User: Which surface of the target does this minibinder cover? The target is a polyketide cyclase from Pseudomonadota, possibly one domain of it.

Target sequence: MSTFKNLAIVAAMMFFAPMAHATEPDQLERNKSLVTAFYEKALNEKDIDGAITMMGPTYKQHNARIPDGKDGFRQFFSAFKQRYPQSHSQIVRVIAEGDLVVLHVHMVIEPGTRGTAVMDIFRVENGKLVEHWDVLQPIPEDIPHSNTMF

Starting binder: MSKKIIVEYLEPDEDNVLYRARVYAEGEEDYFEIIVREAISEETGEKIYEAVSYYSANGEKVLKLESEDLEEIKEKAEKFVIAIVDMLNMFQ

In silico complex, binder last:
Amino acid sequence: MSTFKNLAIVAAMMFFAPMAHATEPDQLERNKSLVTAFYEKALNEKDIDGAITMMGPTYKQHNARIPDGKDGFRQFFSAFKQRYPQSHSQIVRVIAEGDLVVLHVHMVIEPGTRGTAVMDIFRVENGKLVEHWDVLQPIPEDIPHSNTMF
Amino acid sequence: MSKKIIVEYLEPDEDNVLYRARVYAEGEEDYFEIIVREAISEETGEKIYEAVSYYSANGEKVLKLESEDLEEIKEKAEKFVIAIVDMLNMFQ
Repeated sequence: MSTFKNLAIVAAMMFFAPMAHATEPDQLERNKSLVTAFYEKALNEKDIDGAITMMGPTYKQHNARIPDGKDGFRQFFSAFKQRYPQSHSQIVRVIAEGDLVVLHVHMVIEPGTRGTAVMDIFRVENGKLVEHWDVLQPIPEDIPHSNTMF
Repeated sequence: MSKKIIVEYLEPDEDNVLYRARVYAEGEEDYFEIIVREAISEETGEKIYEAVSYYSANGEKVLKLESEDLEEIKEKAEKFVIAIVDMLNMFQ
């Protein structure tokens, strides 16, 4: 059994180092912080123009009821701010992987109401928000267990 | 179960208004009103159409669009406001 062949295998394996590269922990934390700050600014502070400055050159919207782009964001959240000026959205948990950030949110549309469970997904590119998806489920009055949706 | 979205078309009450509608979820006291009017583009000085939408409770502007095509801007404004009201109704 030749030790020569084993040395060649080890040398070849040393060429993988760049391929094992994953999103750095610091970048994931920066992405989480960016998306959290954006969400607080838009949904709670209701500073729509301030939130738009955190977007990239484009902002692609996948919510089936919100118009596309920065203009669509402005249009919807201007209406939202006028209709629900006292809403508060609590970010329960934040998950990041690659260029995506997921927020699990308890949105209380009017103080004292049950609210809505929201899952938001944002894509970050070059330190800016560029894409958004979500799903929403109003919290039902009757739940067949004693746990919250959060 | 989401509420029905109502579009109530109104006669224009001013000379330069070409389209007027109110959009609301069934049972809501307040509405988003859409007004399309003739205007002059501040950028070009040419005639243009302007669509604005206001929230009835406070009169705040929530939409502003401009177009050289009247039928396009009427359709676009109506679609946008209906979609927005429908989304707001999902929080009910």

Advisor: It covers a target helix bearing Gln75, Phe76, Ala79, Phe80, Gln82 and Arg83, along with nearby loop and strand residues such as Arg65, Pro67, Tyr84 and Leu136. The binder meets this surface with its own helix, strands and loops. Structures and outcomes here are computed: a prediction, not an assay, settles each verdict.

User: Call the best binder so far the parent sequence. Rate its replacement of Tyr55 to Lys: helps, hurts, or neutral?

Advisor: It hurts badly in the prediction. Tyr55, on a binder strand, lies against the target's Gln82 and Arg83, and the lysine candidate has no reliable docked position. Losing the broad ring and bringing a positive charge near Arg83 may both contribute.

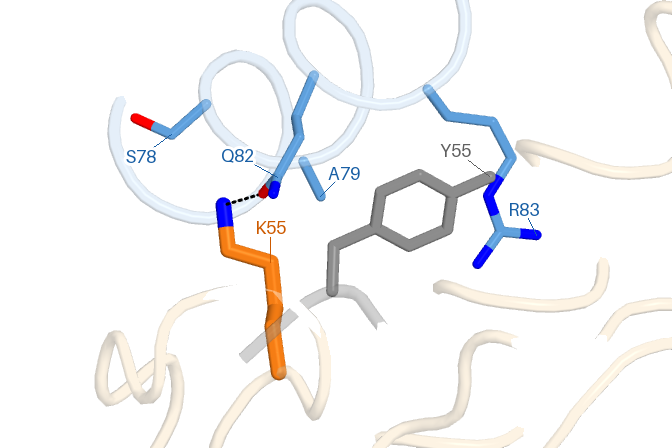
Binder Tyr55 to Lys, with the old side chain gray, the new one orange, and target Ser78, Ala79, Gln82 and Arg83 blue. Throughout, dashed lines are the polar contacts of just the one model drawn; the text counts only contacts that most of the models share.

User: Does Glu60 to Ser retain, exceed, or fall short of the parent sequence's binding?

Advisor: It is predicted to fall short. Glu60, in a binder loop, rests against target Gln82. Serine makes no lasting contact, perhaps because it is too short, and the binder docks differently.

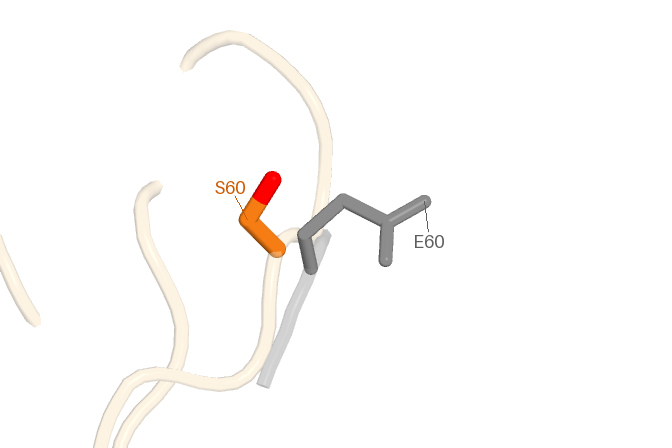
Binder Glu60 to Ser, with the old binder laid onto the new pose and no target residue near enough to draw.

User: If the parent sequence acquires Asp86 to Glu, which way does binding move?

Advisor: Probably nowhere; predicted binding stays about flat. Asp86, on the binder helix, leans on target Arg65 and forms a salt bridge with it. Glutamate loses the packing but keeps the charge pairing, which may explain the tolerance.

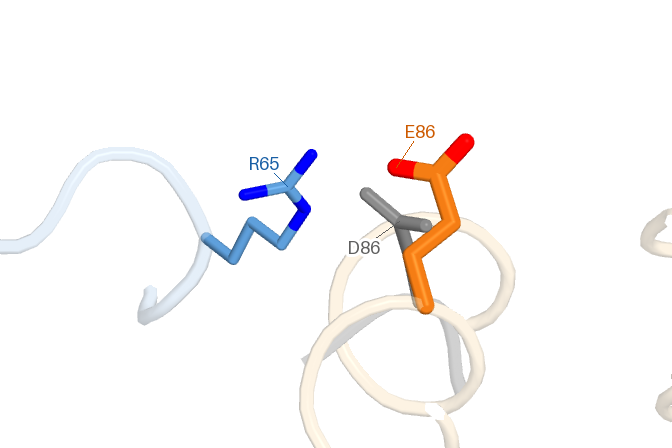
Binder Asp86 to Glu beside target Arg65.

User: For tighter binding, is a candidate with Asn58 to Tyr, Met87 to Gln and Gln92 to Ile worth synthesizing?

Advisor: No, it is expected to bind far worse. In the parent sequence, loop residues Asn58 and Gln92 hydrogen-bond to target Gln82 and Tyr84 respectively, while helix residue Met87 nestles among target Asn63, Arg65, Phe76 and Leu136. The candidate cannot be placed with confidence, and this result alone does not apportion the blame.

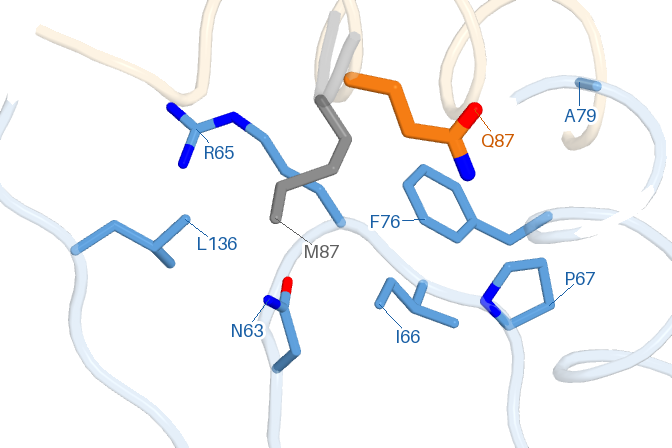
Binder Met87 to Gln, laid onto the earlier pose, near target Asn63, Arg65, Phe76 and Leu136.

User: How does Gln92 to Pro rate: helpful, harmful, or neutral?

Advisor: Very harmful, as computed. The binder's terminal glutamine hydrogen-bonds to target Tyr84, and with proline no dependable complex emerges. Proline's side chain cannot hydrogen-bond, and its ring may also distort the end of the adjoining helix.

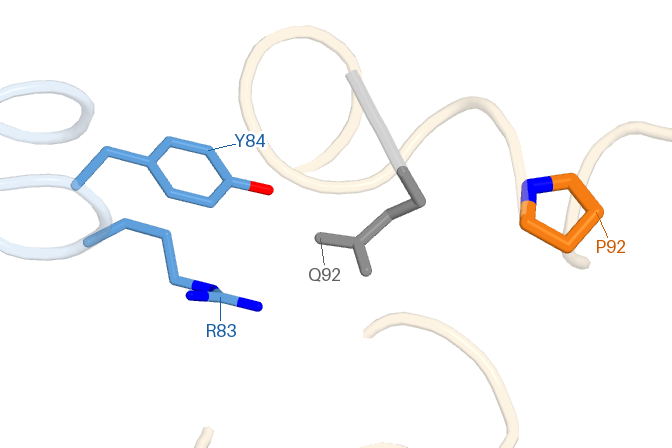
Binder Gln92 to Pro, laid onto the earlier pose, near target Arg83 and Tyr84.

User: Does Met87 to Asn match, beat, or trail the parent sequence?

Advisor: It trails in predicted binding. Methionine reaches from the binder helix to target Phe76 and Leu136, as well as Asn63 and Arg65, whereas asparagine leaves the docking uncertain. A short polar side chain probably suits this partly greasy site poorly.

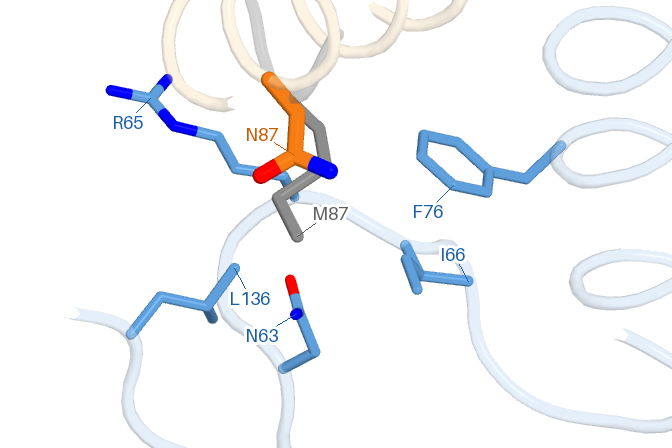
Binder Met87 to Asn among target Asn63, Arg65, Ile66, Phe76 and Leu136.

User: Suppose the parent sequence takes Asn58 to Glu. Where does binding go?

Advisor: It is expected to stay about level. This loop position loses its hydrogen bond to target Gln82, but binder Glu60 gains a backbone hydrogen bond to that residue, possibly compensating. Binder Phe80 also leaves target Pro67 and Gln75, and binder Met87 leaves target Asn63, at no evident net cost.

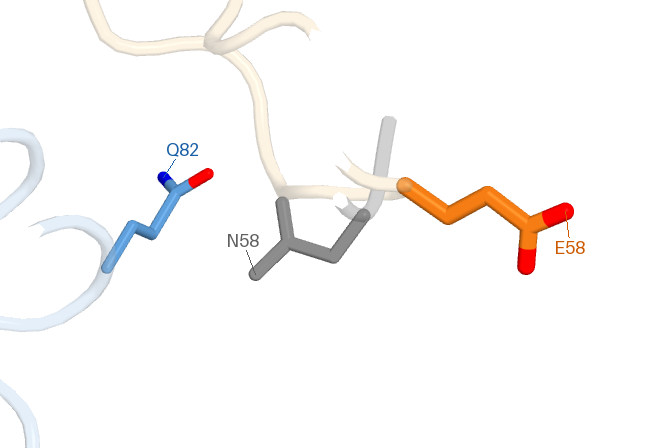
Binder Asn58 to Glu near target Gln82.

User: Is Asn58 to Tyr alone worth making for tighter binding?

Advisor: No, it is predicted to bind worse. Tyrosine only grazes target Gln82, where asparagine makes a hydrogen bond. The binder shifts, its Glu60 coming off target Gln82 and its Phe80 off target Pro67. The ring may be too bulky for this loop.

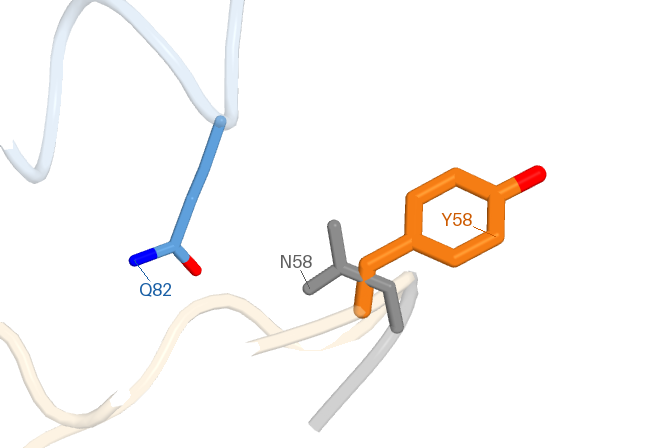
Binder Asn58 to Tyr near target Gln82.

User: Rate Leu88 to Trp: does it help, hurt, or do neither?

Advisor: It hurts predicted binding severely. From the binder helix, Leu88 fits among target Phe76, Ala79, Phe80, Arg83 and Tyr84, with a backbone hydrogen bond to Tyr84. Tryptophan yields no trustworthy arrangement, suggesting that it overfills this largely hydrophobic pocket.

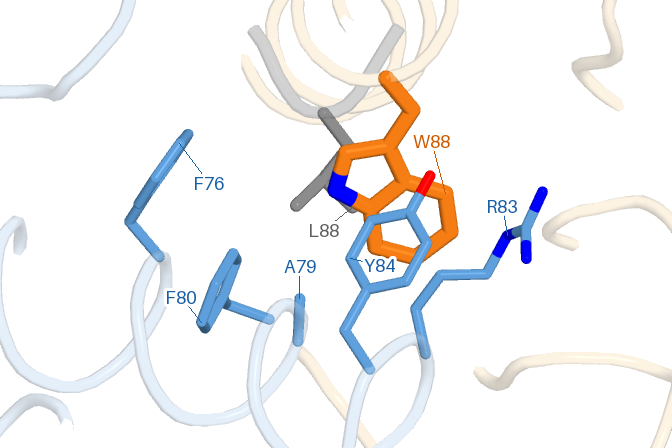
Binder Leu88 to Trp among target Phe76, Ala79, Phe80, Arg83 and Tyr84.

User: Determine whether Phe32 to Ala retains, exceeds, or falls short of the parent sequence's binding.

Advisor: It falls short, as modelled. Phe32 extends from a binder strand to cover target Ala79, and with alanine the binder's placement is unsure. So small a target side chain probably needs a large partner to span the gap.

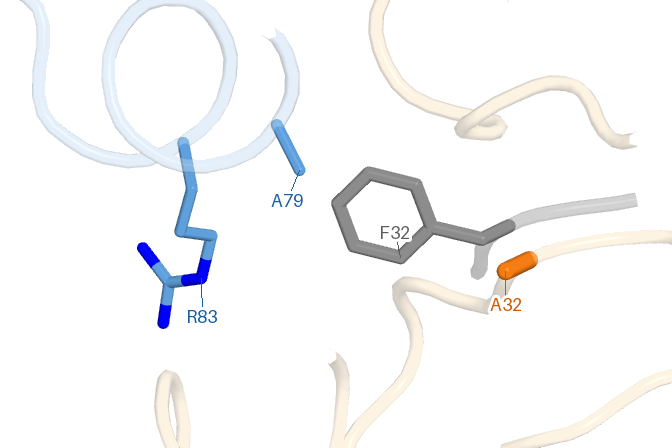
Binder Phe32 to Ala near target Ala79 and Arg83.

User: In which direction does Tyr55 to Arg move binding?

Advisor: Steeply downward, the prediction says. Tyrosine's packing against target Gln82 and Arg83 gives way to an unresolved binding mode. As with lysine, a flexible cation seems a poor substitute for an aromatic ring beside the target's arginine.

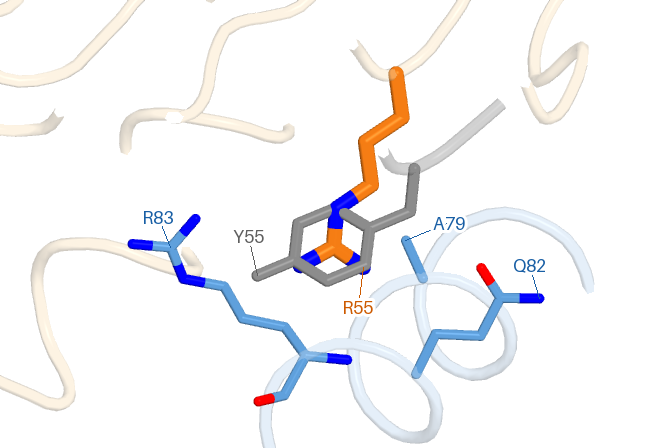
Binder Tyr55 to Arg near target Ala79, Gln82 and Arg83.

User: Does a candidate with Leu10 to Glu, Tyr54 to Arg and Asp86 to Ser merit synthesis?

Advisor: Yes, most likely; it is predicted to bind far better. On the binder helix, Ser86 hydrogen-bonds to target Arg65 in place of aspartate's packing and salt bridge. Binder positions 10, in a loop, and 54, on a strand, have no persistent target contact before or after. These contacts do not explain so large a gain, and no single replacement can take the credit. All three enter the parent sequence.

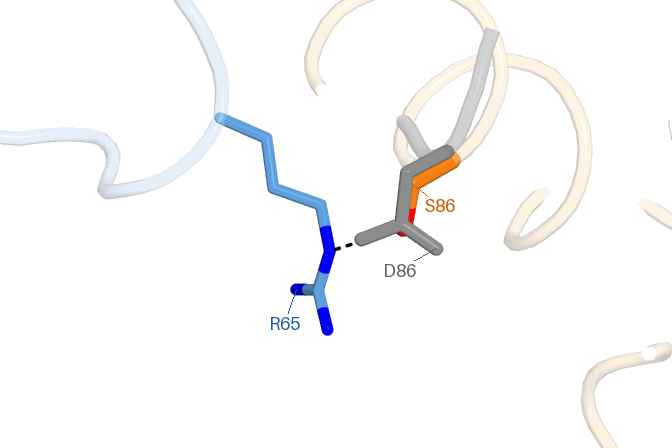
Binder Asp86 to Ser beside target Arg65.

User: On that parent sequence, does Asn58 to Ser help, hurt, or change nothing?

Advisor: It helps predicted binding and is carried forward. Serine keeps the loop's hydrogen bond to target Gln82. Meanwhile, binder Phe91 gains contact with target Phe76, and binder Phe80 loses target Gln75. The shorter side chain may let the binder settle better while preserving the bond.

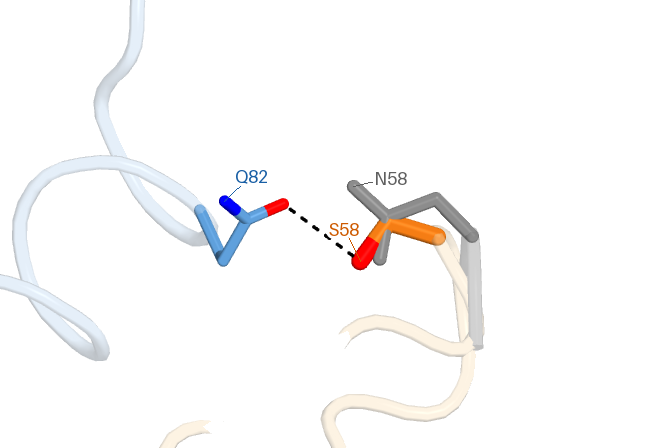
Binder Asn58 to Ser near target Gln82.

User: Does Leu65 to Asn equal, surpass, or fall below the parent sequence?

Advisor: Its computed binding falls far below. Leu65, on a binder strand, only brushes target Gln75, and asparagine holds no stable contact. However, binder Ala83 loses target Arg65 and binder Ile84 loses target Pro67 and Gln75, although binder Phe80 regains Gln75. The leucine may brace the binder's helix in position.

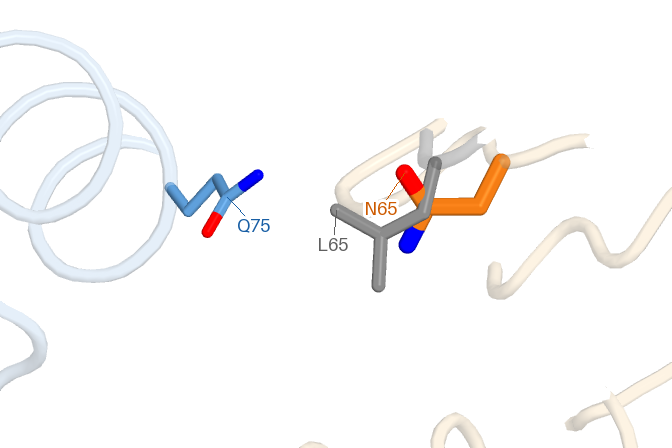
Binder Leu65 to Asn near target Gln75.

User: With Val62 to Ala, Ile84 to Leu and Leu88 to Phe together, which way does binding go?

Advisor: Sharply downward, as modelled. Binder strand position 62 keeps target Ala79 but loses Ser78. On the binder helix, position 84 keeps target Phe76 but trades Pro67 and Gln75 for Ala79, while position 88 stays in its pocket without the backbone hydrogen bond to target Tyr84. Binder Phe91 loses target Phe76, and binder Phe80 regains target Gln75. All the replacements are hydrophobic, so shape probably matters, though their effects cannot be separated.

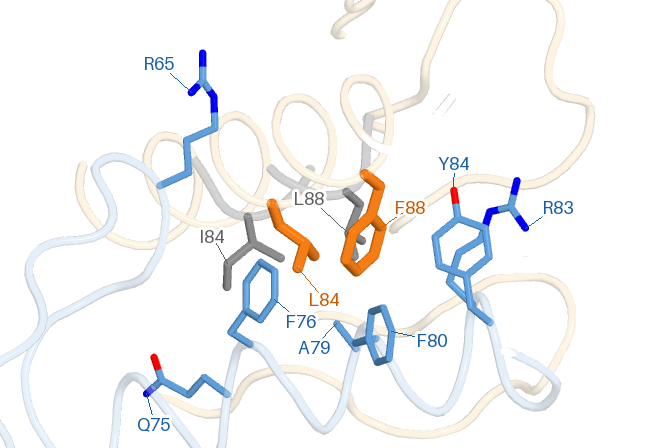
Binder Leu88 to Phe and Ile84 to Leu near target Gln75, Phe76, Ala79, Phe80, Arg83 and Tyr84.

User: Is the binder's Phe80 to Ile worth synthesizing for a tighter grip?

Advisor: Likely so; predicted binding improves, and it joins the parent sequence. Isoleucine at this helix position sits against target Pro67, as phenylalanine does, while binder Ile84 loses its own contact with Pro67. A compact side chain may fit better, but the contacts do not show why.

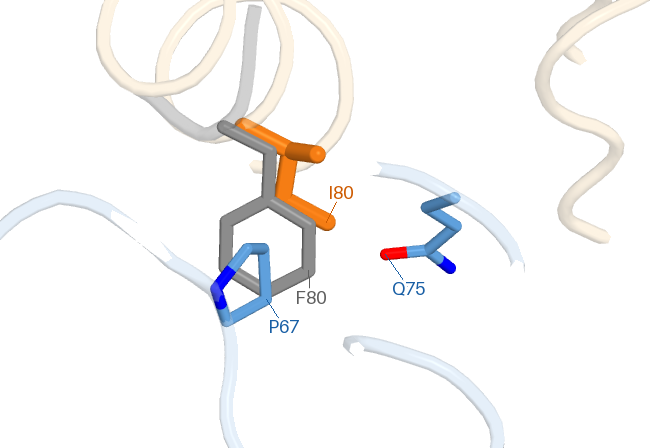
Binder Phe80 to Ile near target Pro67 and Gln75.

User: Rate Phe32 to Tyr: helps, hurts, or neutral?

Advisor: Neutral in the prediction, so Phe32 stays. Tyrosine still covers target Ala79 and adds a hydrogen bond to its backbone. The ring appears to be what matters, and the new bond may merely repay the cost of taking a hydroxyl out of water.

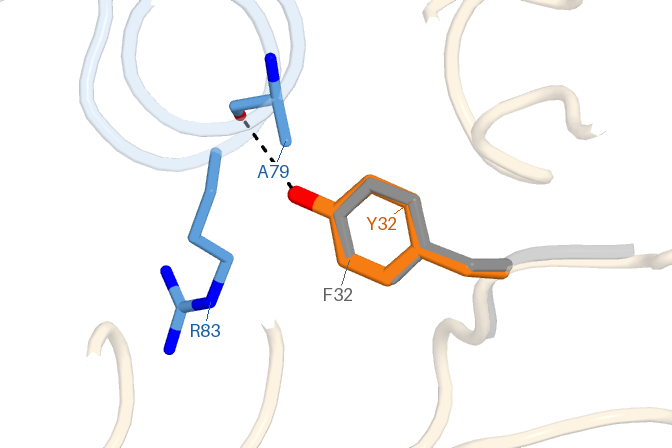
Binder Phe32 to Tyr near target Ala79 and Arg83.

User: Which design is best overall?

Advisor: The one carrying Leu10 to Glu, Tyr54 to Arg, Asn58 to Ser, Phe80 to Ile and Asp86 to Ser. It is predicted to bind far better than the starting binder, with a confidently modelled interface.

Final binder: MSKKIIVEYEEPDEDNVLYRARVYAEGEEDYFEIIVREAISEETGEKIYEAVSRYSASGEKVLKLESEDLEEIKEKAEKIVIAIVSMLNMFQ

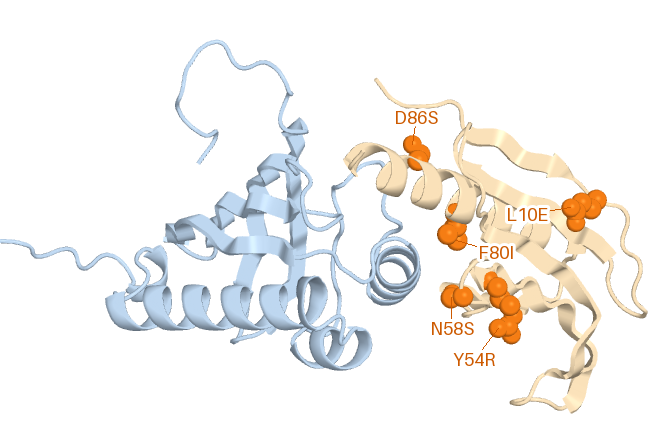
The whole final complex, with the target pale blue, the binder pale orange, and side chains that differ from the start as orange spheres.

User: What does this target want from a binder?

Advisor: The predictions favor a closely fitted hydrophobic face on the binder helix. Its Ile84, Met87, Leu88 and Phe91 together cover target Phe76, Phe80, Tyr84, Met107, Ile109 and Leu136, while its Ile80 meets target Pro67. On the binder's strands, they favor aromatic rings at 32 and 55, against target Ala79 and against Gln82 and Arg83 respectively, and leucine at 65, probably as support.

At the polar rim, the favored design pairs binder Ser58 and Glu60 with target Gln82, binder Glu28 with target Arg83, and binder Gln92 with target Tyr84. Binder Ser86 serves opposite target Arg65, though the evidence for it comes only in company with Glu10 and Arg54.

In the binder, the predictions argue against positive charge at 55, oversized rings at 58 or 88, short polar side chains at 65 or 87, trimming 32 or 60, and proline at 92.